# Designing a minibinder for very short patch repair endonuclease

The target is bacterial very short patch repair endonuclease: MDNLTPEQRRKNMQAIKSTNTKDEVRLAKALWSLGYRYRKNNKKIFGKPDITFAKYKIAIFIDSEFFHGKDWETQKLRIKSNREYWIPKIERNKQRDVEVNTFLISENWTVLRFWSKEIQKELDLCLQKIQEEIALKINDVSKNTIETKY

The starting binder is an 84-residue minibinder: MKFVFENGYLIVKLPNNVIRLYDEPFLFGEIKEVKGEGDNMSLEELKKAYEEVEKELKSGKLSKFERAVLKVVKKILKKLIEEQ

A model of the two together, with the target as the first chain:
Amino acid sequence: MDNLTPEQRRKNMQAIKSTNTKDEVRLAKALWSLGYRYRKNNKKIFGKPDITFAKYKIAIFIDSEFFHGKDWETQKLRIKSNREYWIPKIERNKQRDVEVNTFLISENWTVLRFWSKEIQKELDLCLQKIQEEIALKINDVSKNTIETKY
Amino acid sequence: MKFVFENGYLIVKLPNNVIRLYDEPFLFGEIKEVKGEGDNMSLEELKKAYEEVEKELKSGKLSKFERAVLKVVKKILKKLIEEQ
């Protein structure tokens, strides 16, 4: 297995960052076009979600597959170069993801995480999931109001 | 109480129970399974685990993260008990 050239390594890092940025814009534009309003890059929320619906307490993250370790048991074995740097870094990212999810859920947030390629290739399914979660939140508000009367 | 991150699971060890949580980005917000050492918990085991979690939450010796973990576990146990 040949190591990546410095230029190829640089391109890979740029693509990871650029993909998350491009995927955020793609998802945000689609939501806006559907009539939804949200905040981007909300730093007040633990974990700094890429998109938040504060009214519904829905936090959305877009995760690059490499940096967040998709299929980690398999992909860990595929890392051939700089393993001592990458493996601990990705494993720490995965642990941080679990910590962020746990904190948000404990504060009654709904957390949605999408892989970058899901946004790129299956955007309609990602939108459908978001719409379903918003609909559930609207229904829960109505149900809680009715149950309080009982 | 102890917790361990392992292969995408958050594992919570209580004095009498072990609970595994699943997180998937596309389905997050729903934890599909709670297990005691690899088996599904009975209704009695769920209620006992719920009481243990409430006791631990009242102990006052939890870190901020440990408290968040137990709040999530409590929500899941309550949901599972209600589904029985």

Every structure and binding outcome here is predicted from computer models of the two proteins together, and none is measured.

## The binder's loop and first strand

What happens when binder Asp23 changes to Ala and Phe26 to Tyr? In the starting loop, Asp23 grazes target Val98 and Asn101, while Phe26 rests on target Glu118.

The predicted effect is positive, and this design becomes the parent sequence, the one on which further replacements are made. The binder shifts, bringing Ala23 against target Val98 and Tyr26 against target Arg113, Phe114 and Trp115, although binder Asn7 loses its hydrogen bond to target Glu73. A methyl group may suit the nonpolar valine better than a carboxylate, and the ring finds a broader surface, but neither replacement can be credited alone.

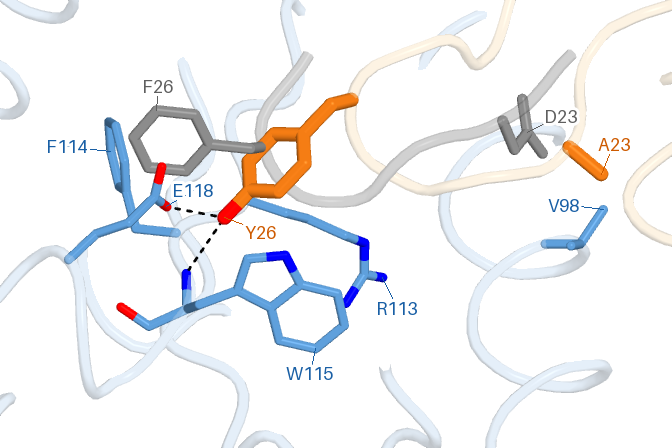
Phe26 to Tyr and Asp23 to Ala, with the old binder overlaid on the new pose, old side chains gray, new ones orange, and target Val98, Arg113, Phe114, Trp115 and Glu118 blue. Throughout, dashed lines are the polar contacts of just the one model drawn; some don't hold up in repeat predictions, and the text doesn't count them.

Binder Phe5, on the first strand, lies against target Gln95 and Val98. What does Phe5 to Tyr do?

Predicted binding is essentially unchanged, so the parent sequence keeps Phe5. Tyrosine meets the same two residues, suggesting that its hydroxyl is tolerated but adds little.

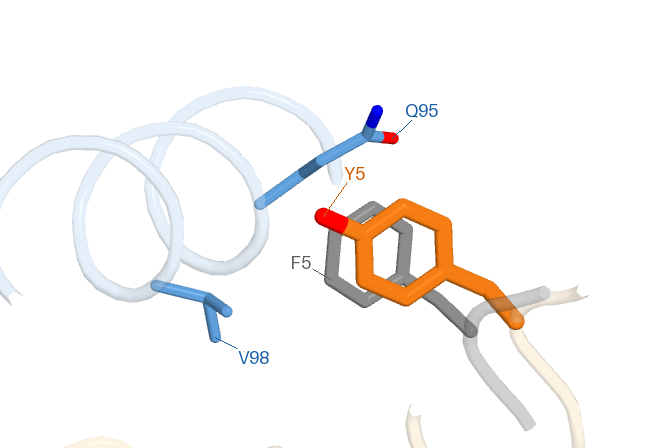
Phe5 to Tyr beside target Gln95 and Val98.

How does binder Tyr26 to Glu fare, given that the ring covers target Arg113, Phe114 and Trp115?

The modelled interface deteriorates, and Tyr26 stays. Glu26 only brushes target Trp115, and binder Ala23 leaves target Val98. Even with an arginine nearby, a carboxylate apparently cannot make up for the ring's packing.

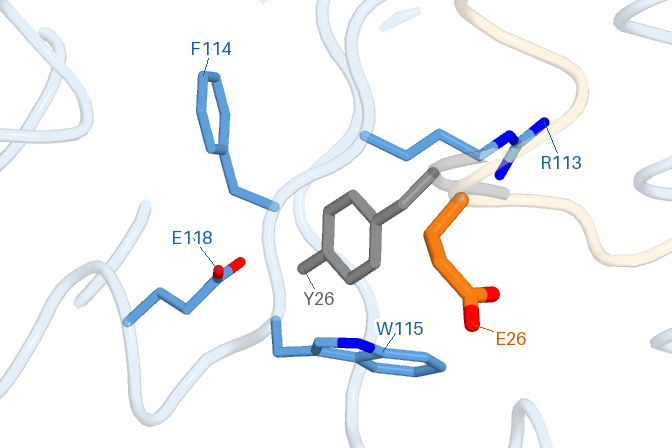
Tyr26 to Glu near target Arg113, Phe114, Trp115 and Glu118.

## The binder's second helix and its partners at the interface

In the binder's loop, Phe28 sits on target Asn101, Thr102 and Ile105, while Ala68 in its second helix touches target Phe103. What follows from Phe28 to Met together with Ala68 to Leu?

The pair is predicted to diminish binding greatly and is not kept. The binder can no longer be placed reliably, so its new contacts are unknown. Flexible methionine may be a poor substitute for a flat ring, or leucine may crowd the space that alanine fits.

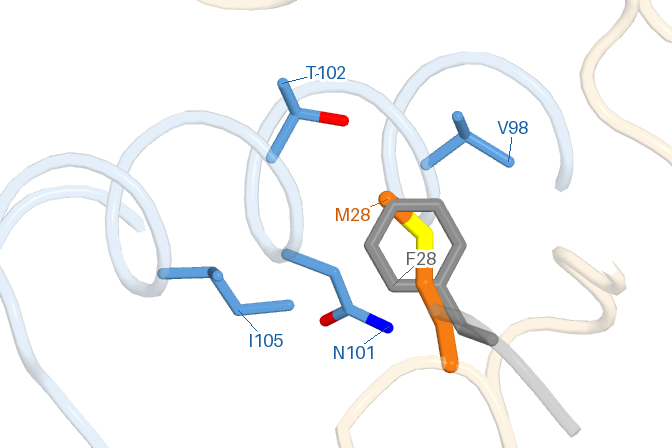
Phe28 to Met with target Val98, Asn101, Thr102 and Ile105.

What about binder Val72 to Ala, at a helix position nestled among target Thr102, Ile105 and Ser106?

The predicted effect is strongly negative, and valine remains. Ala72 still meets target Thr102 and Ile105 but loses Ser106, and the binder moves. Binder Lys64 and Phe65 both leave target Phe103, and Phe65 also leaves target Thr102. Valine's two extra carbons therefore seem to help seat the whole helix.

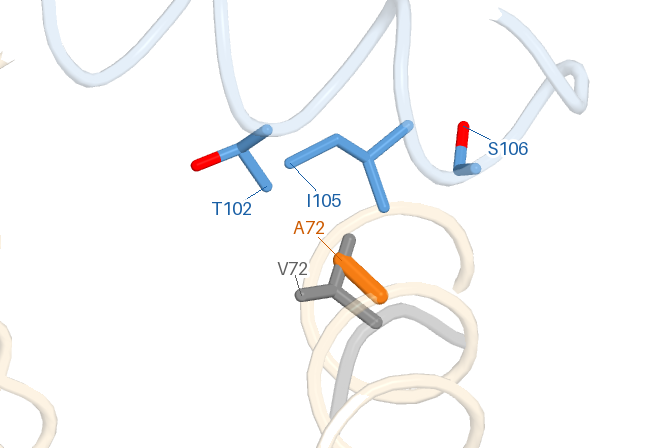
Val72 to Ala facing target Thr102, Ile105 and Ser106.

Suppose binder Phe5 to Tyr is combined with Lys71 to Asp: what then? Phe5 contacts target Gln95 and Val98, and Lys71 leans from the helix onto target Ser106.

The modelled interface deteriorates sharply, and both replacements are dropped. Tyr5 retains only target Val98, Asp71 scarcely reaches target Ser106, and binder Ala23 loses target Val98. Because Tyr5 alone makes little difference, Asp71 is the likelier cause. It is short, favors helices less than lysine, and may repel target Glu107, which forms a salt bridge with binder Lys71 in the starting design.

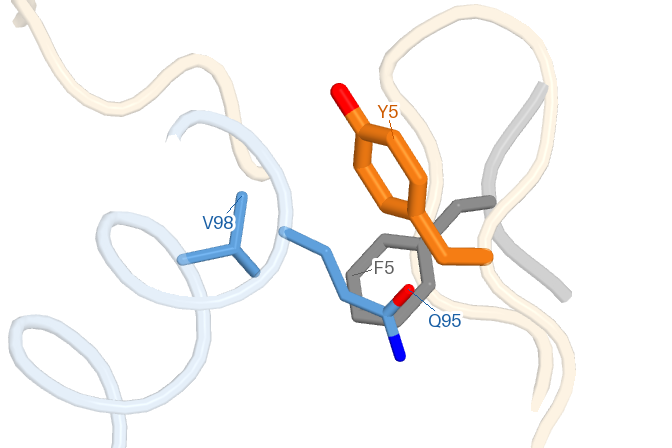
Phe5 to Tyr in this paired design, with target Gln95 and Val98.

What comes of binder Tyr26 to Trp plus Val72 to Gln? The tyrosine lies along target Arg113, Phe114 and Trp115, and the valine against target Thr102, Ile105 and Ser106.

This design is predicted to diminish binding severely, leaving the parent sequence as it is. No dependable arrangement of the complex emerges to explain why. Tryptophan could be too bulky for its site, and glutamine puts a long polar side chain where a compact nonpolar one fits.

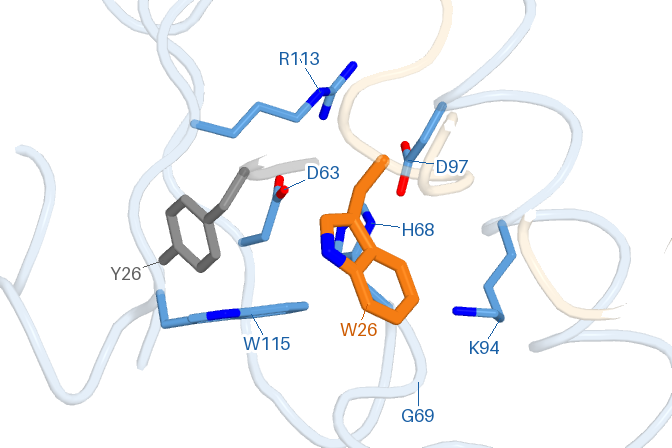
Tyr26 to Trp, overlaid on the earlier design's pose, among target residues including Asp63, Asp97, Arg113 and Trp115.

Binder Tyr26 spans target Arg113 through Trp115, whereas Lys75 in the helix only skims target Ile105 and Asn108. How do Tyr26 to Ile and Lys75 to Thr perform together?

Their predicted effect is strongly negative, and neither is retained. The binder repositions, leaving Ile26 in faint contact with target Trp115 and Thr75 in faint contact with target Thr148. Branched isoleucine probably cannot reproduce a ring's flat face, though threonine's shorter reach and weaker preference for helices may also matter.

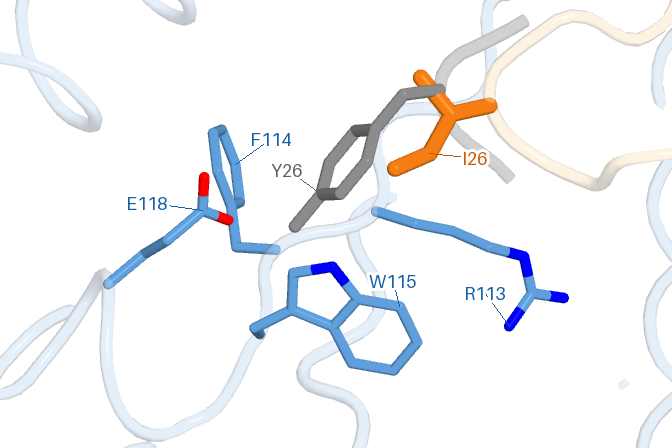
Tyr26 to Ile alongside target Arg113, Phe114, Trp115 and Glu118.

## The loop near target Asp63 and Asp97

What if the binder takes Phe5 to Gln and Tyr26 to His? The first ring touches target Gln95 and Val98, and the second target Arg113, Phe114 and Trp115.

The combination is predicted to boost binding, and both replacements enter the parent sequence. His26 keeps the tyrosine's partners, packs against target Asp63, and hydrogen bonds to both Asp63 and the backbone of target Arg113. Gln5 makes no consistent contact here. Binder Ala68 gains target Thr102, while binder Ala23 loses target Val98. A small ring that combines packing with hydrogen bonding is a plausible explanation, although the contribution of Gln5 cannot be separated out.

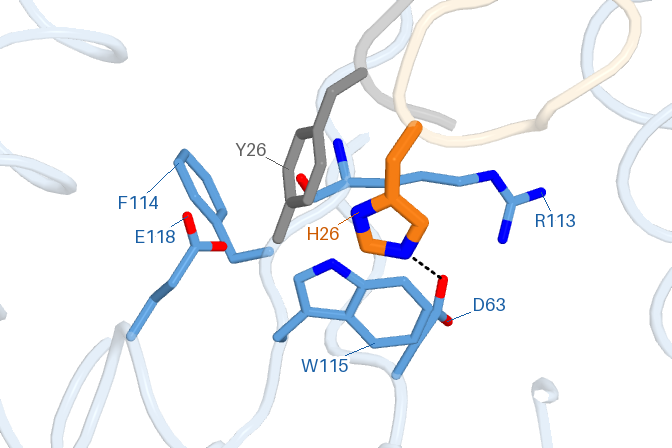
Tyr26 to His with target Asp63, Arg113, Phe114, Trp115 and Glu118.

With binder His26 bonded to target Asp63 and lying along target Arg113 through Trp115, what does His26 to Lys bring?

The predicted effect is negative, so histidine stays. Lys26 touches target Arg113 and Trp115 and forms a salt bridge with Glu118, but gives up Asp63, Phe114 and the backbone hydrogen bond. Binder Pro25 also loses target Val98. The new charge pair seems to be worth less than the ring's close fit.

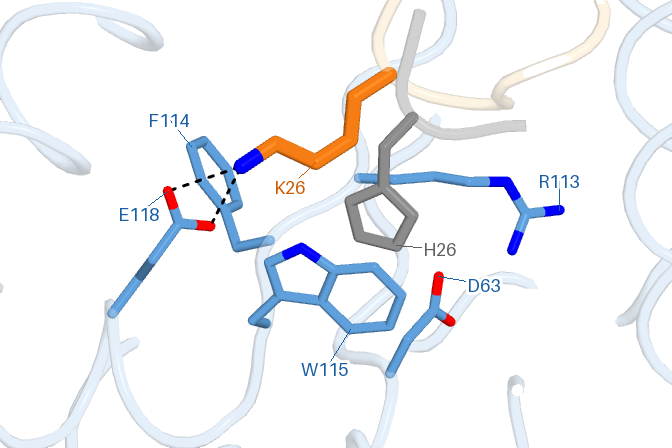
His26 to Lys amid target Asp63, Arg113, Phe114, Trp115 and Glu118.

How does the binder respond to Leu10 to Pro with Pro25 to Ala? Leu10, on the second strand, lightly touches target Val98 and Thr102. Pro25 presses on target Asp97 and Val98, and its backbone hydrogen bonds to target Asn101.

The modelled interface deteriorates, and the design is set aside. Pro10 just reaches target Val98. Ala25 keeps target Asp97 and the hydrogen bond but loses Val98, which binder Phe28 now contacts. Proline may disturb the strand because it lacks a backbone NH, and removing it from the loop may cost both rigidity and packing.

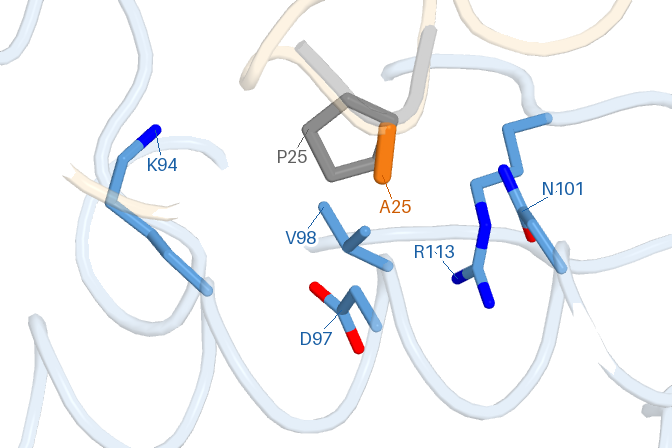
Pro25 to Ala near target Lys94, Asp97, Val98, Asn101 and Arg113.

And binder Pro25 to Gly on its own, at the same site against target Asp97, Val98 and Asn101?

This replacement is predicted to diminish binding substantially, so proline is kept. The model gives no trustworthy placement for the binder. Glycine has no side chain to pack and frees a backbone that proline restrains, which could unsettle neighboring binder His26 as well.

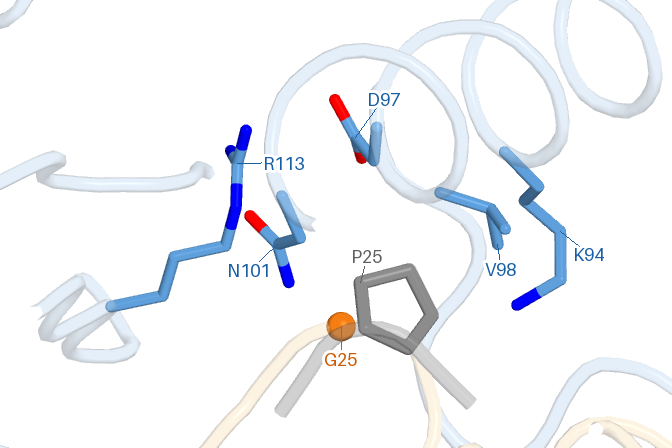
Pro25 to Gly with target Lys94, Asp97, Val98, Asn101 and Arg113.

## Around target Thr102

Binder Val69 points from the second helix onto target Thr102. What is the effect of Val69 to Leu?

The modelled interface improves, and Leu69 joins the parent sequence. Its partner is still target Thr102, so the contacts alone do not explain the gain. Leucine may fill the space more fully, and it generally suits a helix better than valine.

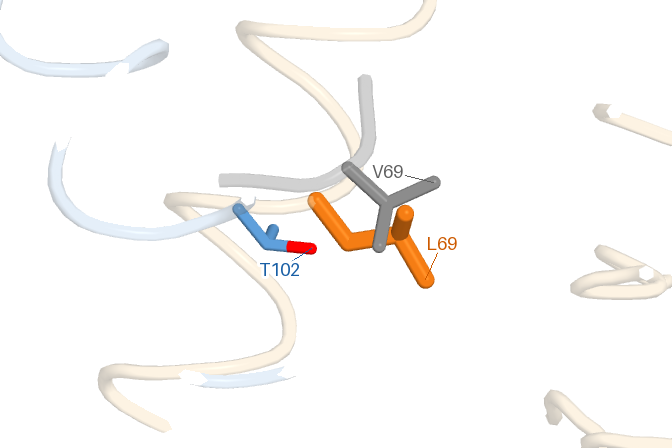
Val69 to Leu opposite target Thr102.

What do binder Phe28 to Gln and Phe65 to Leu do as a pair? Phe28 covers target Asn101, Thr102 and Ile105, and Phe65 in the helix meets target Glu99 and Thr102.

The predicted effect is heavily negative, and both rings stay. Gln28 ends up against target Leu112 and Lys129, while Leu65 holds only target Glu99. Binder Gln5 gains target Gln95, but binder His26 loses target Phe114. Both replaced positions let go of target Thr102, suggesting that one or both rings anchor the binder on that helix.

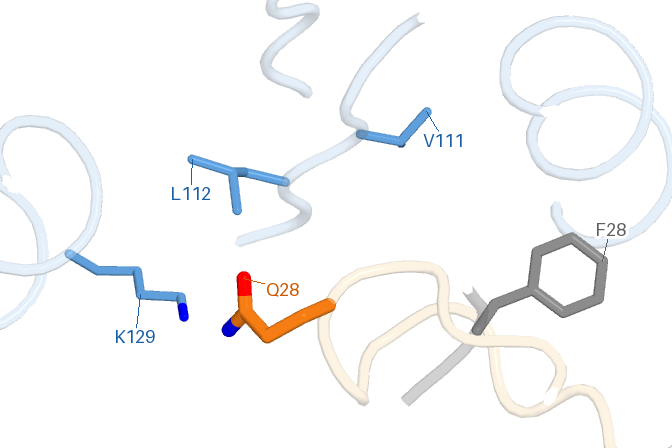
Phe28 to Gln, with the old binder overlaid on the new pose, near target Val111, Leu112 and Lys129.

Binder Phe65 and Leu69 share target Thr102, with Phe65 also on target Glu99. Where do Phe65 to Tyr and Leu69 to Asn lead?

The modelled interface deteriorates badly, and the parent sequence stands. Tyr65 has no stable contact with the target, and Asn69 hardly meets Thr102. Each replacement adds a polar group to a packed surface, where shedding water is probably costly without a hydrogen bond in return.

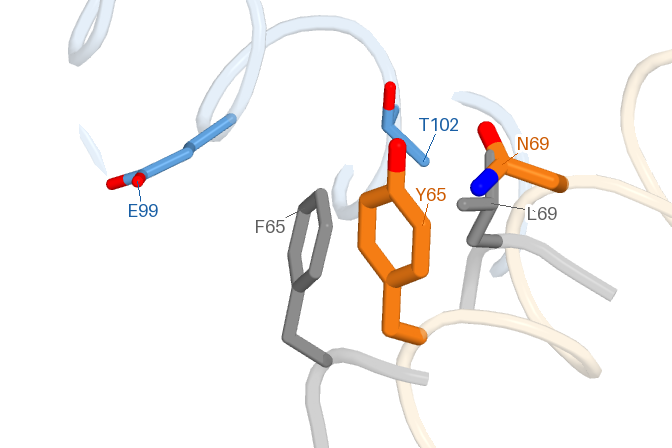
Phe65 to Tyr and Leu69 to Asn beside target Glu99 and Thr102.

What if binder His26 to Phe and Leu69 to Val restore two starting residues? His26 hydrogen bonds to target Asp63 and packs against it and Arg113 through Trp115, while Leu69 rests on target Thr102.

Together they are predicted to diminish binding greatly, and neither is adopted. The packing partners all remain, but phenylalanine cannot make the hydrogen bond to target Asp63. Val69 undoes the earlier gain, and the greater size of this decline suggests that losing histidine's polar ring matters too.

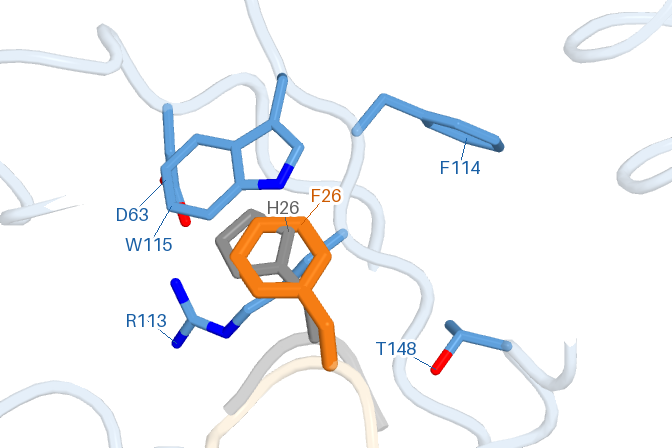
His26 to Phe with target Asp63, Arg113, Phe114, Trp115 and Thr148.

## The patches at target Trp115 and Ile105

How does binder His26 to Lys behave with Leu69 in place? Histidine again starts out bonded to target Asp63 and packed along target Arg113 through Trp115.

Once more the predicted effect is negative, and His26 is retained. Lys26 contacts target Arg113 and Trp115 and pairs with Glu118, losing Asp63 and Phe114. The repeat suggests that the preference for histidine holds with either residue at binder position 69.

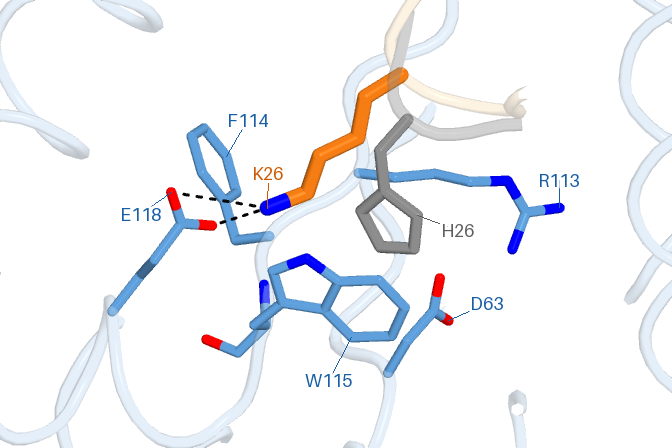
His26 to Lys in the Leu69 binder, near target Asp63, Arg113, Phe114, Trp115 and Glu118.

What does binder Val72 to Phe do at the spot bounded by target Thr102, Ile105 and Ser106?

The modelled interface deteriorates steeply, so Val72 stays. Like alanine, phenylalanine keeps target Thr102 and Ile105 but loses Ser106. With both a smaller and a larger nonpolar side chain disfavored, this site appears to select for size and shape.

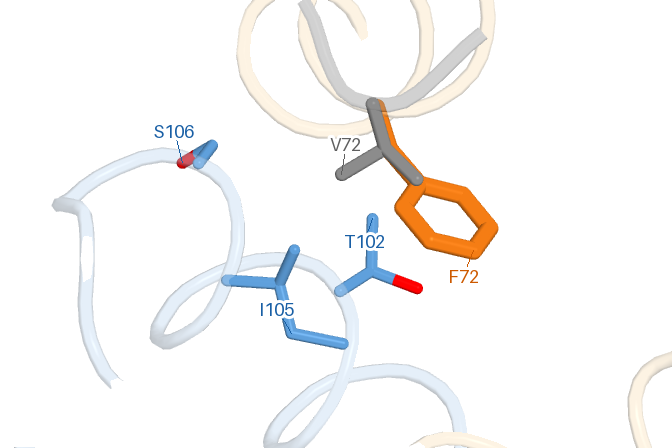
Val72 to Phe against target Thr102, Ile105 and Ser106.

Binder Pro25 engages target Asp97, Val98 and Asn101, and His26 engages target Asp63 and Arg113 through Trp115. What results from Pro25 to Arg with His26 to Phe?

The predicted effect is strongly negative, and the pair is rejected. Arg25 forms a salt bridge with target Asp63 and touches Trp115, but sits close to the likewise positive Arg113. The binder shifts, its Phe26 merely grazes target Asn101, and its Phe28 loses target Ile105. Charge repulsion, a looser loop and the missing histidine may all contribute.

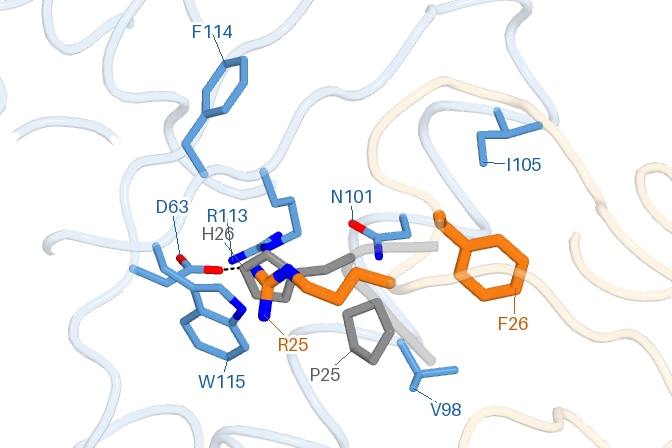
Pro25 to Arg and His26 to Phe among target residues including Asp63, Asn101, Arg113 and Trp115.

## The interface as a whole

The best design overall carries Phe5 to Gln, Asp23 to Ala, Phe26 to His and Val69 to Leu. Its interface is modelled with confidence, and its predicted binding is far better than that of the starting binder.

Its sequence is: MKFVQENGYLIVKLPNNVIRLYAEPHLFGEIKEVKGEGDNMSLEELKKAYEEVEKELKSGKLSKFERALLKVVKKILKKLIEEQ

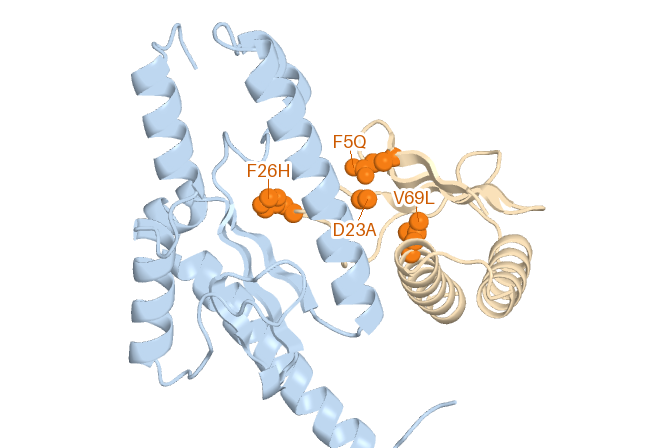
The whole final complex, with the target pale blue, the binder pale orange and side chains that differ from the start as orange spheres.

What does this target want from a binder? In the binder's loop, the predictions favor a rigid proline at 25, set against target Asp97 and Val98 with a backbone hydrogen bond to Asn101. At 26 they favor histidine, a small ring that lies along target Arg113 through Trp115 while bonding to Asp63.

Around target Thr102, they favor nonpolar binder side chains: phenylalanines at 28 and 65, leucine at 69 and compact valine at 72. At the edges of this patch, binder Lys64 and Ala68 meet target Phe103, binder Lys71 meets target Ser106, and binder Lys75 hydrogen bonds to target Asn108 and the Ile105 backbone. Binder Gln5 and Leu10 rest on target Val98 in the final model, and position 5 appears comparatively tolerant.

The predictions argue most directly against glycine at binder position 25, glutamate or lysine at 26, and shrinking or enlarging the side chain at 72. Less certainly, because these replacements come in pairs, they also disfavor polar side chains at 28, 65 and 69, an acid at 71, and proline in the second strand.